Client: My target is a Bacillus protein known as group-specific protein. Its site is mostly helical, with a hydrophobic stretch bordered by charged and aromatic side chains.

Target sequence: MGSLFDVIADIILFYPRNDMKLKHHIAKLSELEWFRNLHEDPKYTSLIWSNRKFKKFILSSTNMETLIKSEKKQKEFVHLVQDEYKKRR

Starting minibinder, 89 residues: MTKVEQVLLDFAAFVVGGPPPDPAELLSRFPPERQEAAVDELEGMVEEVLRRANRKAGGGLPPPIAYIFRWLVPRFRRYVRREKAARAA

Co-folded model of the target and the binder:
């Protein structure tokens, strides 16, 4: 019980981590309802985490700030994700 | 190891490079009436892990690690509440 929590604490502190910036950006975008609705839809979750185009776009701090501030860019991003899903069907 | 502790390990695996945990998959292990309580238990465990990790780091737990580890709890809680609302409708 207590030892499991210590082991997990050691893992999150000391194991090599990748994609921390992506994870942090997605977690921050998830403060916005429109992004939660998109990201938490099973059709789109895997696509957002695995597609190079979306990952590269979200990794950009400038693009992330634009998605936070601009309703037009939010709608464009939603449509891009939905269109990409349709192509992969 | 309990079912809730198994989910906590999947949370930790995500922090260090594993796939994003899927609430539908992981919470399907619990009857629907138990799922909100399971998320409550996860929240307590996440906070206990973070307290231990912070102590091990001398008070210097990197904020992105804490943010990402915590971020998973509200995502799972939203899933449970959406499923509950869908059953009521």
């Amino acid at each position: 019980m207590g030892s499991l929590f210590d082991v997990i604490a050691d893992i999150i502190l000391f194991y090599p981590r990748n994609d921390m910036k992506l994870k942090h950006h997605i977690a921050k975008l998830s403060e916005l309802e429109w992004f939660r609705n998109l990201h938490e839809d099973p059709k789109y979750t895997s696509l957002i985490w695995s597609n190079r185009k979306f990952k590269k776009f979200i990794l950009s701090s400038t693009n992330m700030e634009t998605l936070i501030k601009s309703e037009k860019k939010q709608k464009e991003f939603v449509h891009l994700v939905q269109d990409e899903y349709k192509k992969r069907r | 190891m309990t079912k809730v502790e198994q989910v906590l390990l999947d949370f930790a695996a995500f922090v260090v490079g594993g796939p994003p945990p899927d609430p539908a998959e992981l919470l399907s292990r619990f009857p629907p009436e138990r799922q909100e309580a399971a998320v409550d238990e996860l929240e307590g465990m996440v906070e206990e892990v973070l307290r231990r990790a912070n102590r091990k780091a001398g008070g210097g737990l990197p904020p992105p690690i804490a943010y990402i580890f915590r971020w998973l709890v509200p995502r799972f809680r939203r899933y449970v509440r959406r499923e509950k609302a869908a059953r009521a409708a």

How do they fit together?

Consultant: Binder helices 1 and 3 cover the target's Phe5, Ile8, Ala9 and Ile12, while helix 4 runs past its His24 toward Glu40. All structures here are computer models, and binding effects are predicted from them, not measured. Each mutant is built on and compared with the reference, the best binder so far.

Client: What does G60R do, in a binder loop?

Consultant: Predicted binding is essentially unchanged. Neither glycine nor arginine makes a lasting contact with the target here, so the starting design remains the reference.

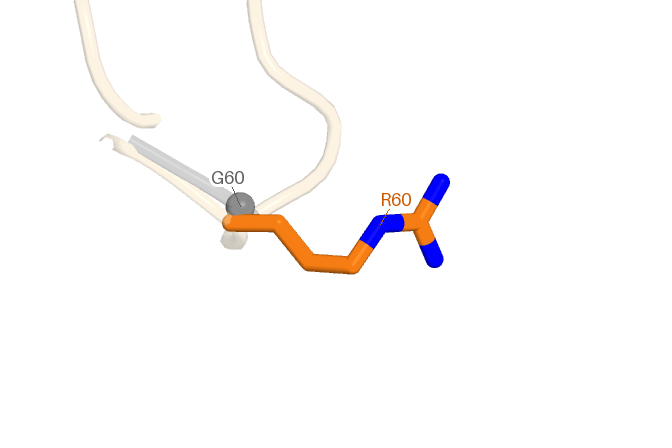
G60R, with the old side chain gray and the new one orange; target residues, blue in other close-ups, are too distant to appear. Only one of the repeated predictions is pictured each time, with dashes for its possible hydrogen bonds; the text follows the consensus of the predictions, so the two can differ.

Client: And Y67V+L72Q, in helix 4?

Consultant: The pair is predicted to leave binding about the same and is not kept. Binder Val67 still touches the target's His24 but gives up tyrosine's contact with Ala27 and hydrogen bond to Glu31. Binder Pro64 now reaches His24, perhaps compensating. Position 72 engages the target in neither form.

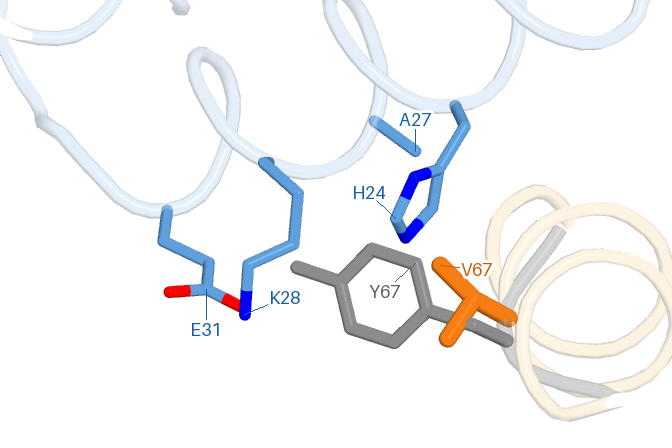
Y67V beside target His24, Ala27, Lys28 and Glu31.

Client: What about F14H+R52L, in helices 1 and 3?

Consultant: This mutant is predicted to weaken binding. Binder His14 keeps the backbone hydrogen bond to target Lys23 but no longer packs against that residue. Leu52 stays on target Phe5 yet, being uncharged, cannot replace arginine's salt bridge to Asp6. Either loss could matter.

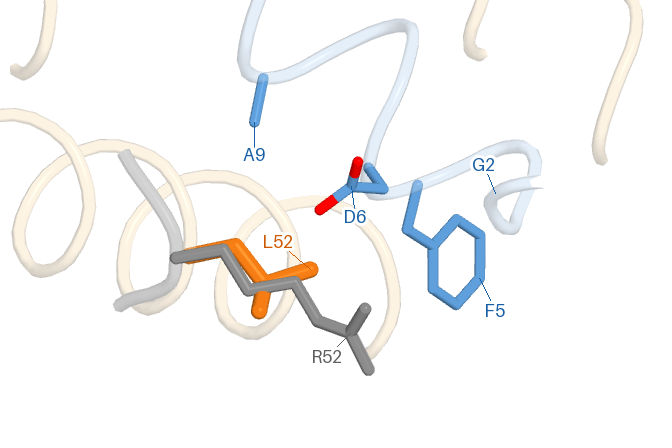
R52L with target Phe5, Asp6 and Ala9.

Client: How does F14Y+P20I fare?

Consultant: No real change in binding is predicted, so the reference stands. Tyrosine preserves phenylalanine's ring and its contacts with target Lys23 and Trp49. In the loop after binder helix 1, Ile20 rests against that same tryptophan, as proline does.

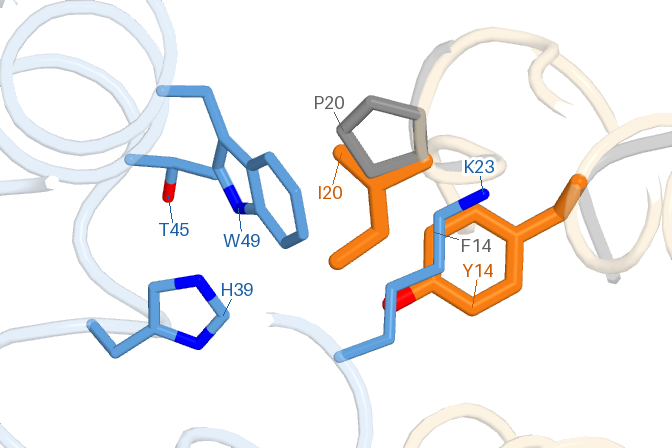
F14Y+P20I near target Lys23, His39, Thr45 and Trp49.

Client: What happens with L50F, in helix 3?

Consultant: It is predicted to weaken binding greatly. Binder Leu50 only grazes target Ile12, and the mutant has no reliable docked arrangement to inspect. The larger ring may disturb the binder's own packing.

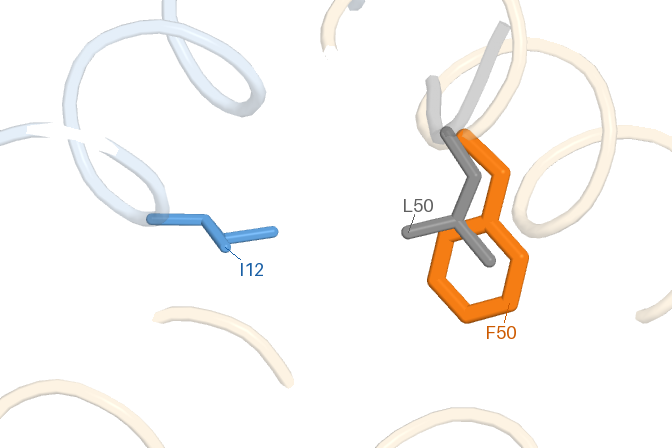
L50F next to target Ile12.

Client: And F14M+Y67F?

Consultant: A large weakening of binding is predicted, with no trustworthy placement on the target. The binder loses the ring that lies against target Lys23 and Trp49, plus the hydroxyl that bonds to Glu31. The two effects cannot be separated here.

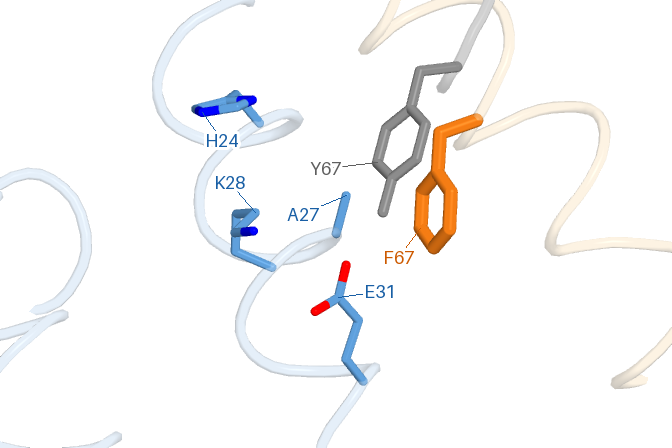
Y67F alongside target His24, Ala27, Lys28 and Glu31.

Client: What does V16I do, at the end of helix 1?

Consultant: Predicted binding holds level, and valine stays. Isoleucine keeps the contacts with target Ile11 and Tyr15 but drops the one with Arg17. The extra carbon seems tolerated without adding anything.

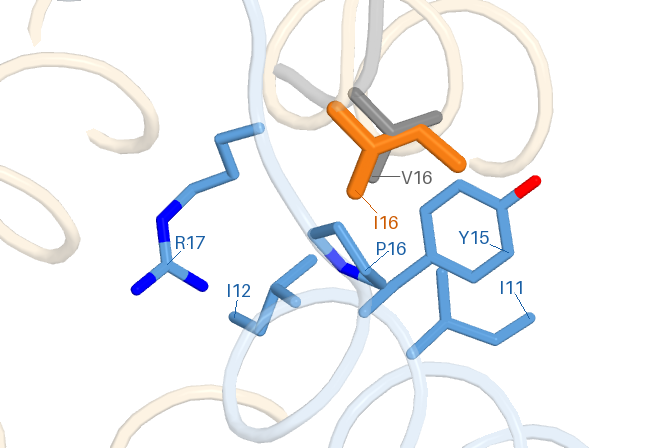
V16I among target Ile11, Tyr15 and Arg17.

Client: How about F14I alone?

Consultant: That substitution is predicted to weaken binding sharply. The mutant's contacts are uncertain, but isoleucine is hydrophobic too, so shape probably matters. A branched side chain may be unable to lie against target Lys23 and Trp49 as a flat ring does.

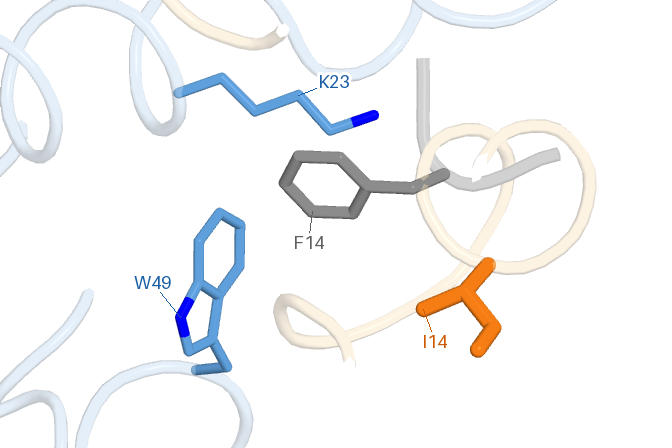
F14I with target Lys23 and Trp49.

Client: And K56Y, in helix 3?

Consultant: Binding is predicted to weaken. Binder Lys56 stretches along target Asp6 and Ala9 and forms a salt bridge with Asp10. Tyrosine's placement is unclear, but removing a positive charge beside this acidic patch is a plausible cost.

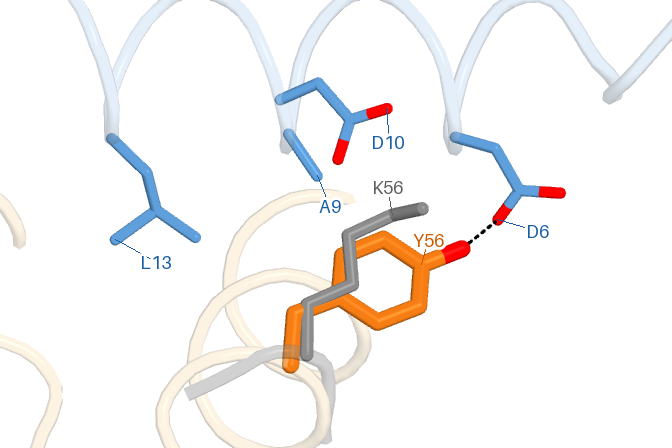
K56Y near target Asp6, Ala9, Asp10 and Leu13.

Client: What about R78K, in helix 4?

Consultant: It is predicted to weaken binding despite keeping the charge. Binder Arg78 pairs with target Glu40 while lying against the like-charged Arg36. Arginine's longer reach and broad, flat tip may suit that setting better, though the lysine complex is too uncertain to confirm this.

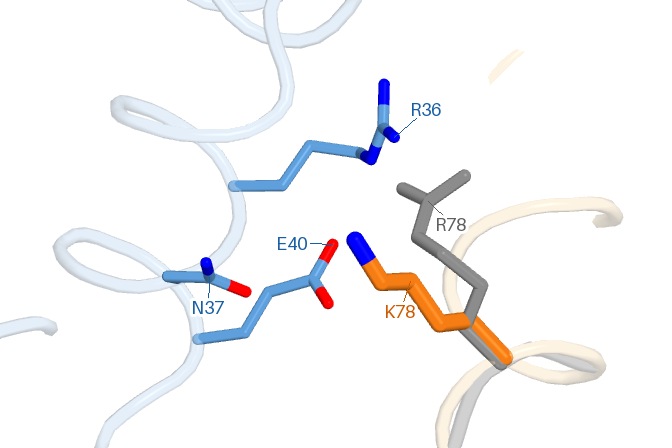
R78K laid onto the reference's pose, with target Arg36, Asn37 and Glu40.

Client: How does F14I+P20S compare?

Consultant: The prediction is weaker binding than the reference, without a dependable bound structure. Both substitutions replace binder residues that touch target Trp49. The drop is milder than for F14I alone, which the contacts do not explain.

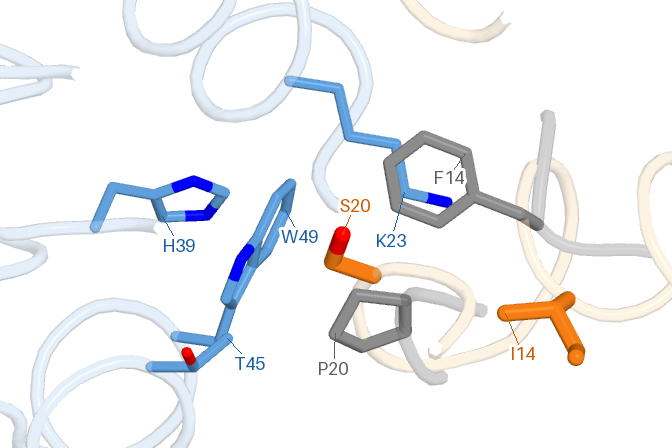
F14I+P20S beside target Lys23, His39, Thr45 and Trp49.

Client: And P20R?

Consultant: Arginine here is predicted to weaken binding. Proline offers target Trp49 a compact nonpolar surface, which a long, charged side chain may replace poorly. Where the arginine settles is unresolved.

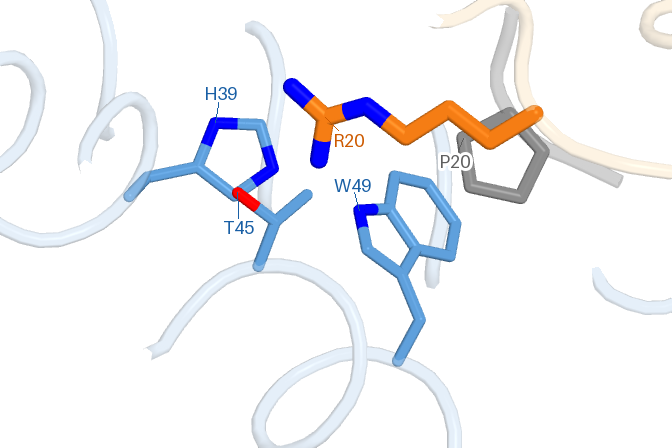
P20R laid onto the reference's pose, with target His39, Thr45 and Trp49.

Client: What comes of E48Q+R82I, in helices 3 and 4?

Consultant: Together they are predicted to weaken binding. Binder Gln48 touches target Phe5 just as glutamate does, whereas Ile82 loses the salt bridge to target Glu40 and finds no new partner. That loss is the likelier cause, although neither substitution is tested alone.

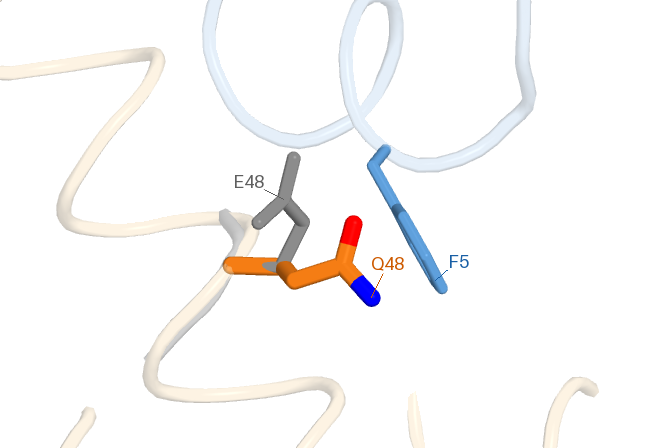
E48Q by target Phe5, with the reference laid onto the mutant's pose.

Client: What does Y67T do?

Consultant: It is predicted to strengthen binding and becomes the reference. Binder Thr67 keeps target His24 while letting go of Ala27 and Glu31, and binder Pro64 also meets His24. A small polar side chain may suit this spot. Valine makes the same contacts without a gain, albeit alongside L72Q, so contacts alone do not explain the result.

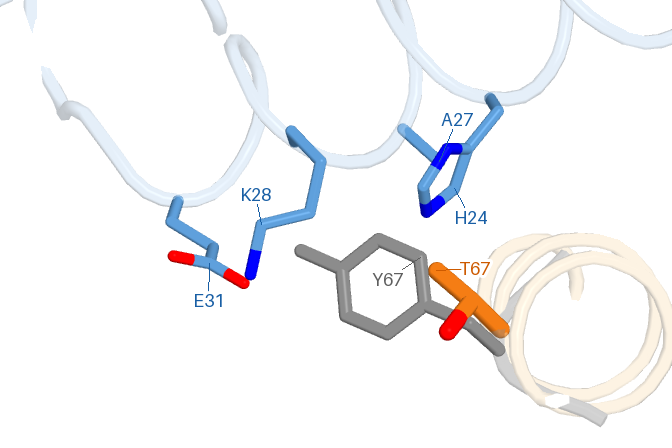
Y67T facing target His24, Ala27, Lys28 and Glu31.

Client: And V49K, in helix 3?

Consultant: This one is predicted to weaken binding severely, leaving no credible docked position. Binder Val49 nestles among target Phe5, Ile8 and Ala9, where lysine would probably bury a charge without a partner. Valine stays.

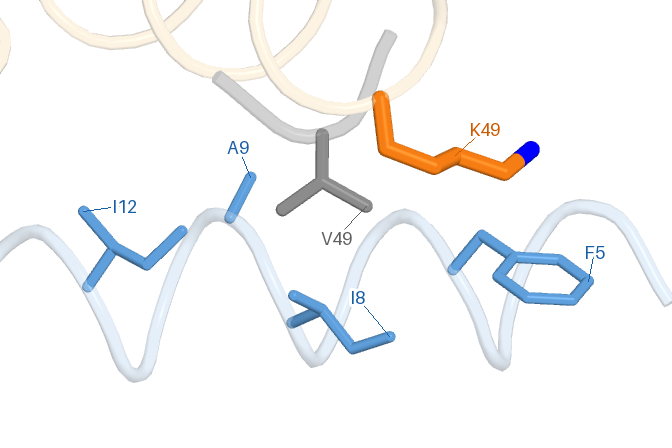
V49K among target Phe5, Ile8, Ala9 and Ile12.

Client: How about P20L+S28A?

Consultant: Binding is predicted to strengthen, so both join Y67T in the reference. Binder Leu20 takes over proline's contact with target Trp49 and may fit the ring better. Position 28, in helix 2, has no persistent target contact either way, though alanine could steady the helix, so the credit is unclear. Elsewhere, binder Tyr79 meets target Glu40 as binder Arg75 eases away.

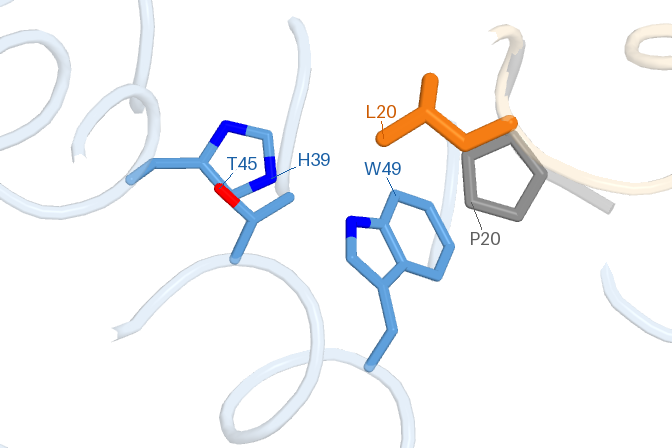
P20L with target His39, Thr45 and Trp49.

Client: What about P63E+R75W, in helix 4?

Consultant: The pair is predicted to strengthen binding and is carried forward. Binder Glu63 hydrogen-bonds to target His24, where proline has no steady contact. Binder Trp75 lies against target Glu40, which arginine only brushes in the reference. The backbone of binder Gly18 also gains a hydrogen bond to target Lys23. Either substitution, or both, could be responsible.

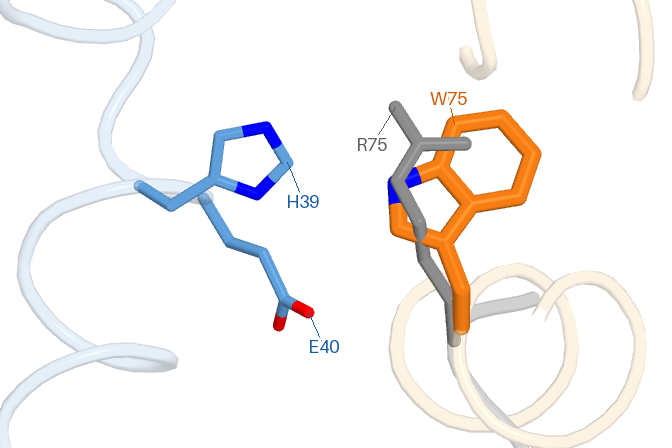
R75W beside target His39 and Glu40.

Client: And M45Q, in helix 3?

Consultant: Glutamine is predicted to strengthen binding, and it is kept. It touches target Phe5 as methionine does, while binder Val16 regains contact with target Arg17. A polar tip may suit the edge of the hydrophobic patch, but the contacts offer no clear explanation.

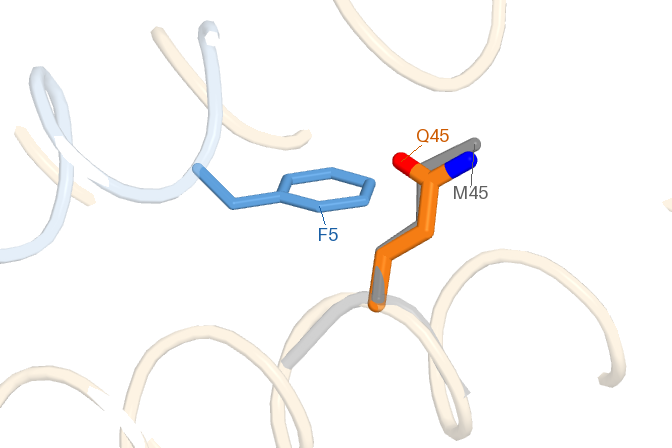
M45Q next to target Phe5.

Client: Which design comes out best overall?

Consultant: The one carrying P20L+S28A+M45Q+P63E+Y67T+R75W. It is predicted to bind far more strongly than the start, with a confidently modelled interface.

Final sequence: MTKVEQVLLDFAAFVVGGPLPDPAELLARFPPERQEAAVDELEGQVEEVLRRANRKAGGGLPEPIATIFRWLVPWFRRYVRREKAARAA

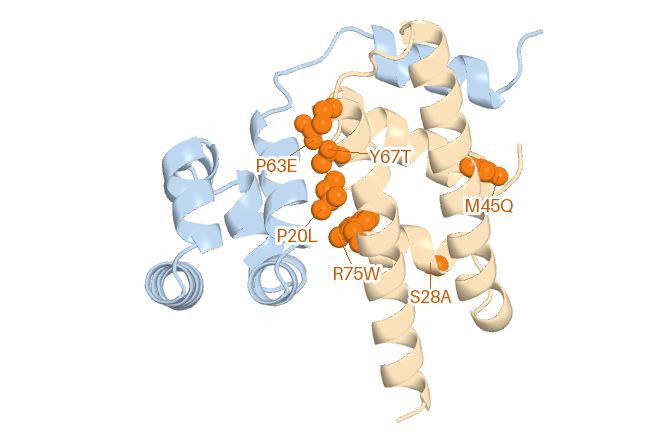
The whole final complex, with the target pale blue, the binder pale orange and side chains that differ from the start as orange spheres.

Client: So what does this target want from a binder?

Consultant: The predictions favor nonpolar cover for target Phe5, Ile8, Ala9 and Ile12, supplied by binder Leu8, Val15, Val49 and Ala53. Against target Trp49, they favor a six-membered aromatic ring at binder position 14 and a nonpolar residue such as leucine at 20. Around that core, binder Arg52 and Lys56 pair with target Asp6 and Asp10, and binder Arg78 and Arg82 with target Glu40.

They also favor polar Gln45 beside target Phe5 and small, polar Thr67 beside target His24. Binder Glu63 and Trp75 are supported only as a pair, as are Leu20 and Ala28.

In the binder, the predictions argue against a positive charge at 20 or 49, a bulky ring at 50, losing the ring at 14, swapping Arg78 for lysine, and removing the basic side chains that face the target's acidic residues.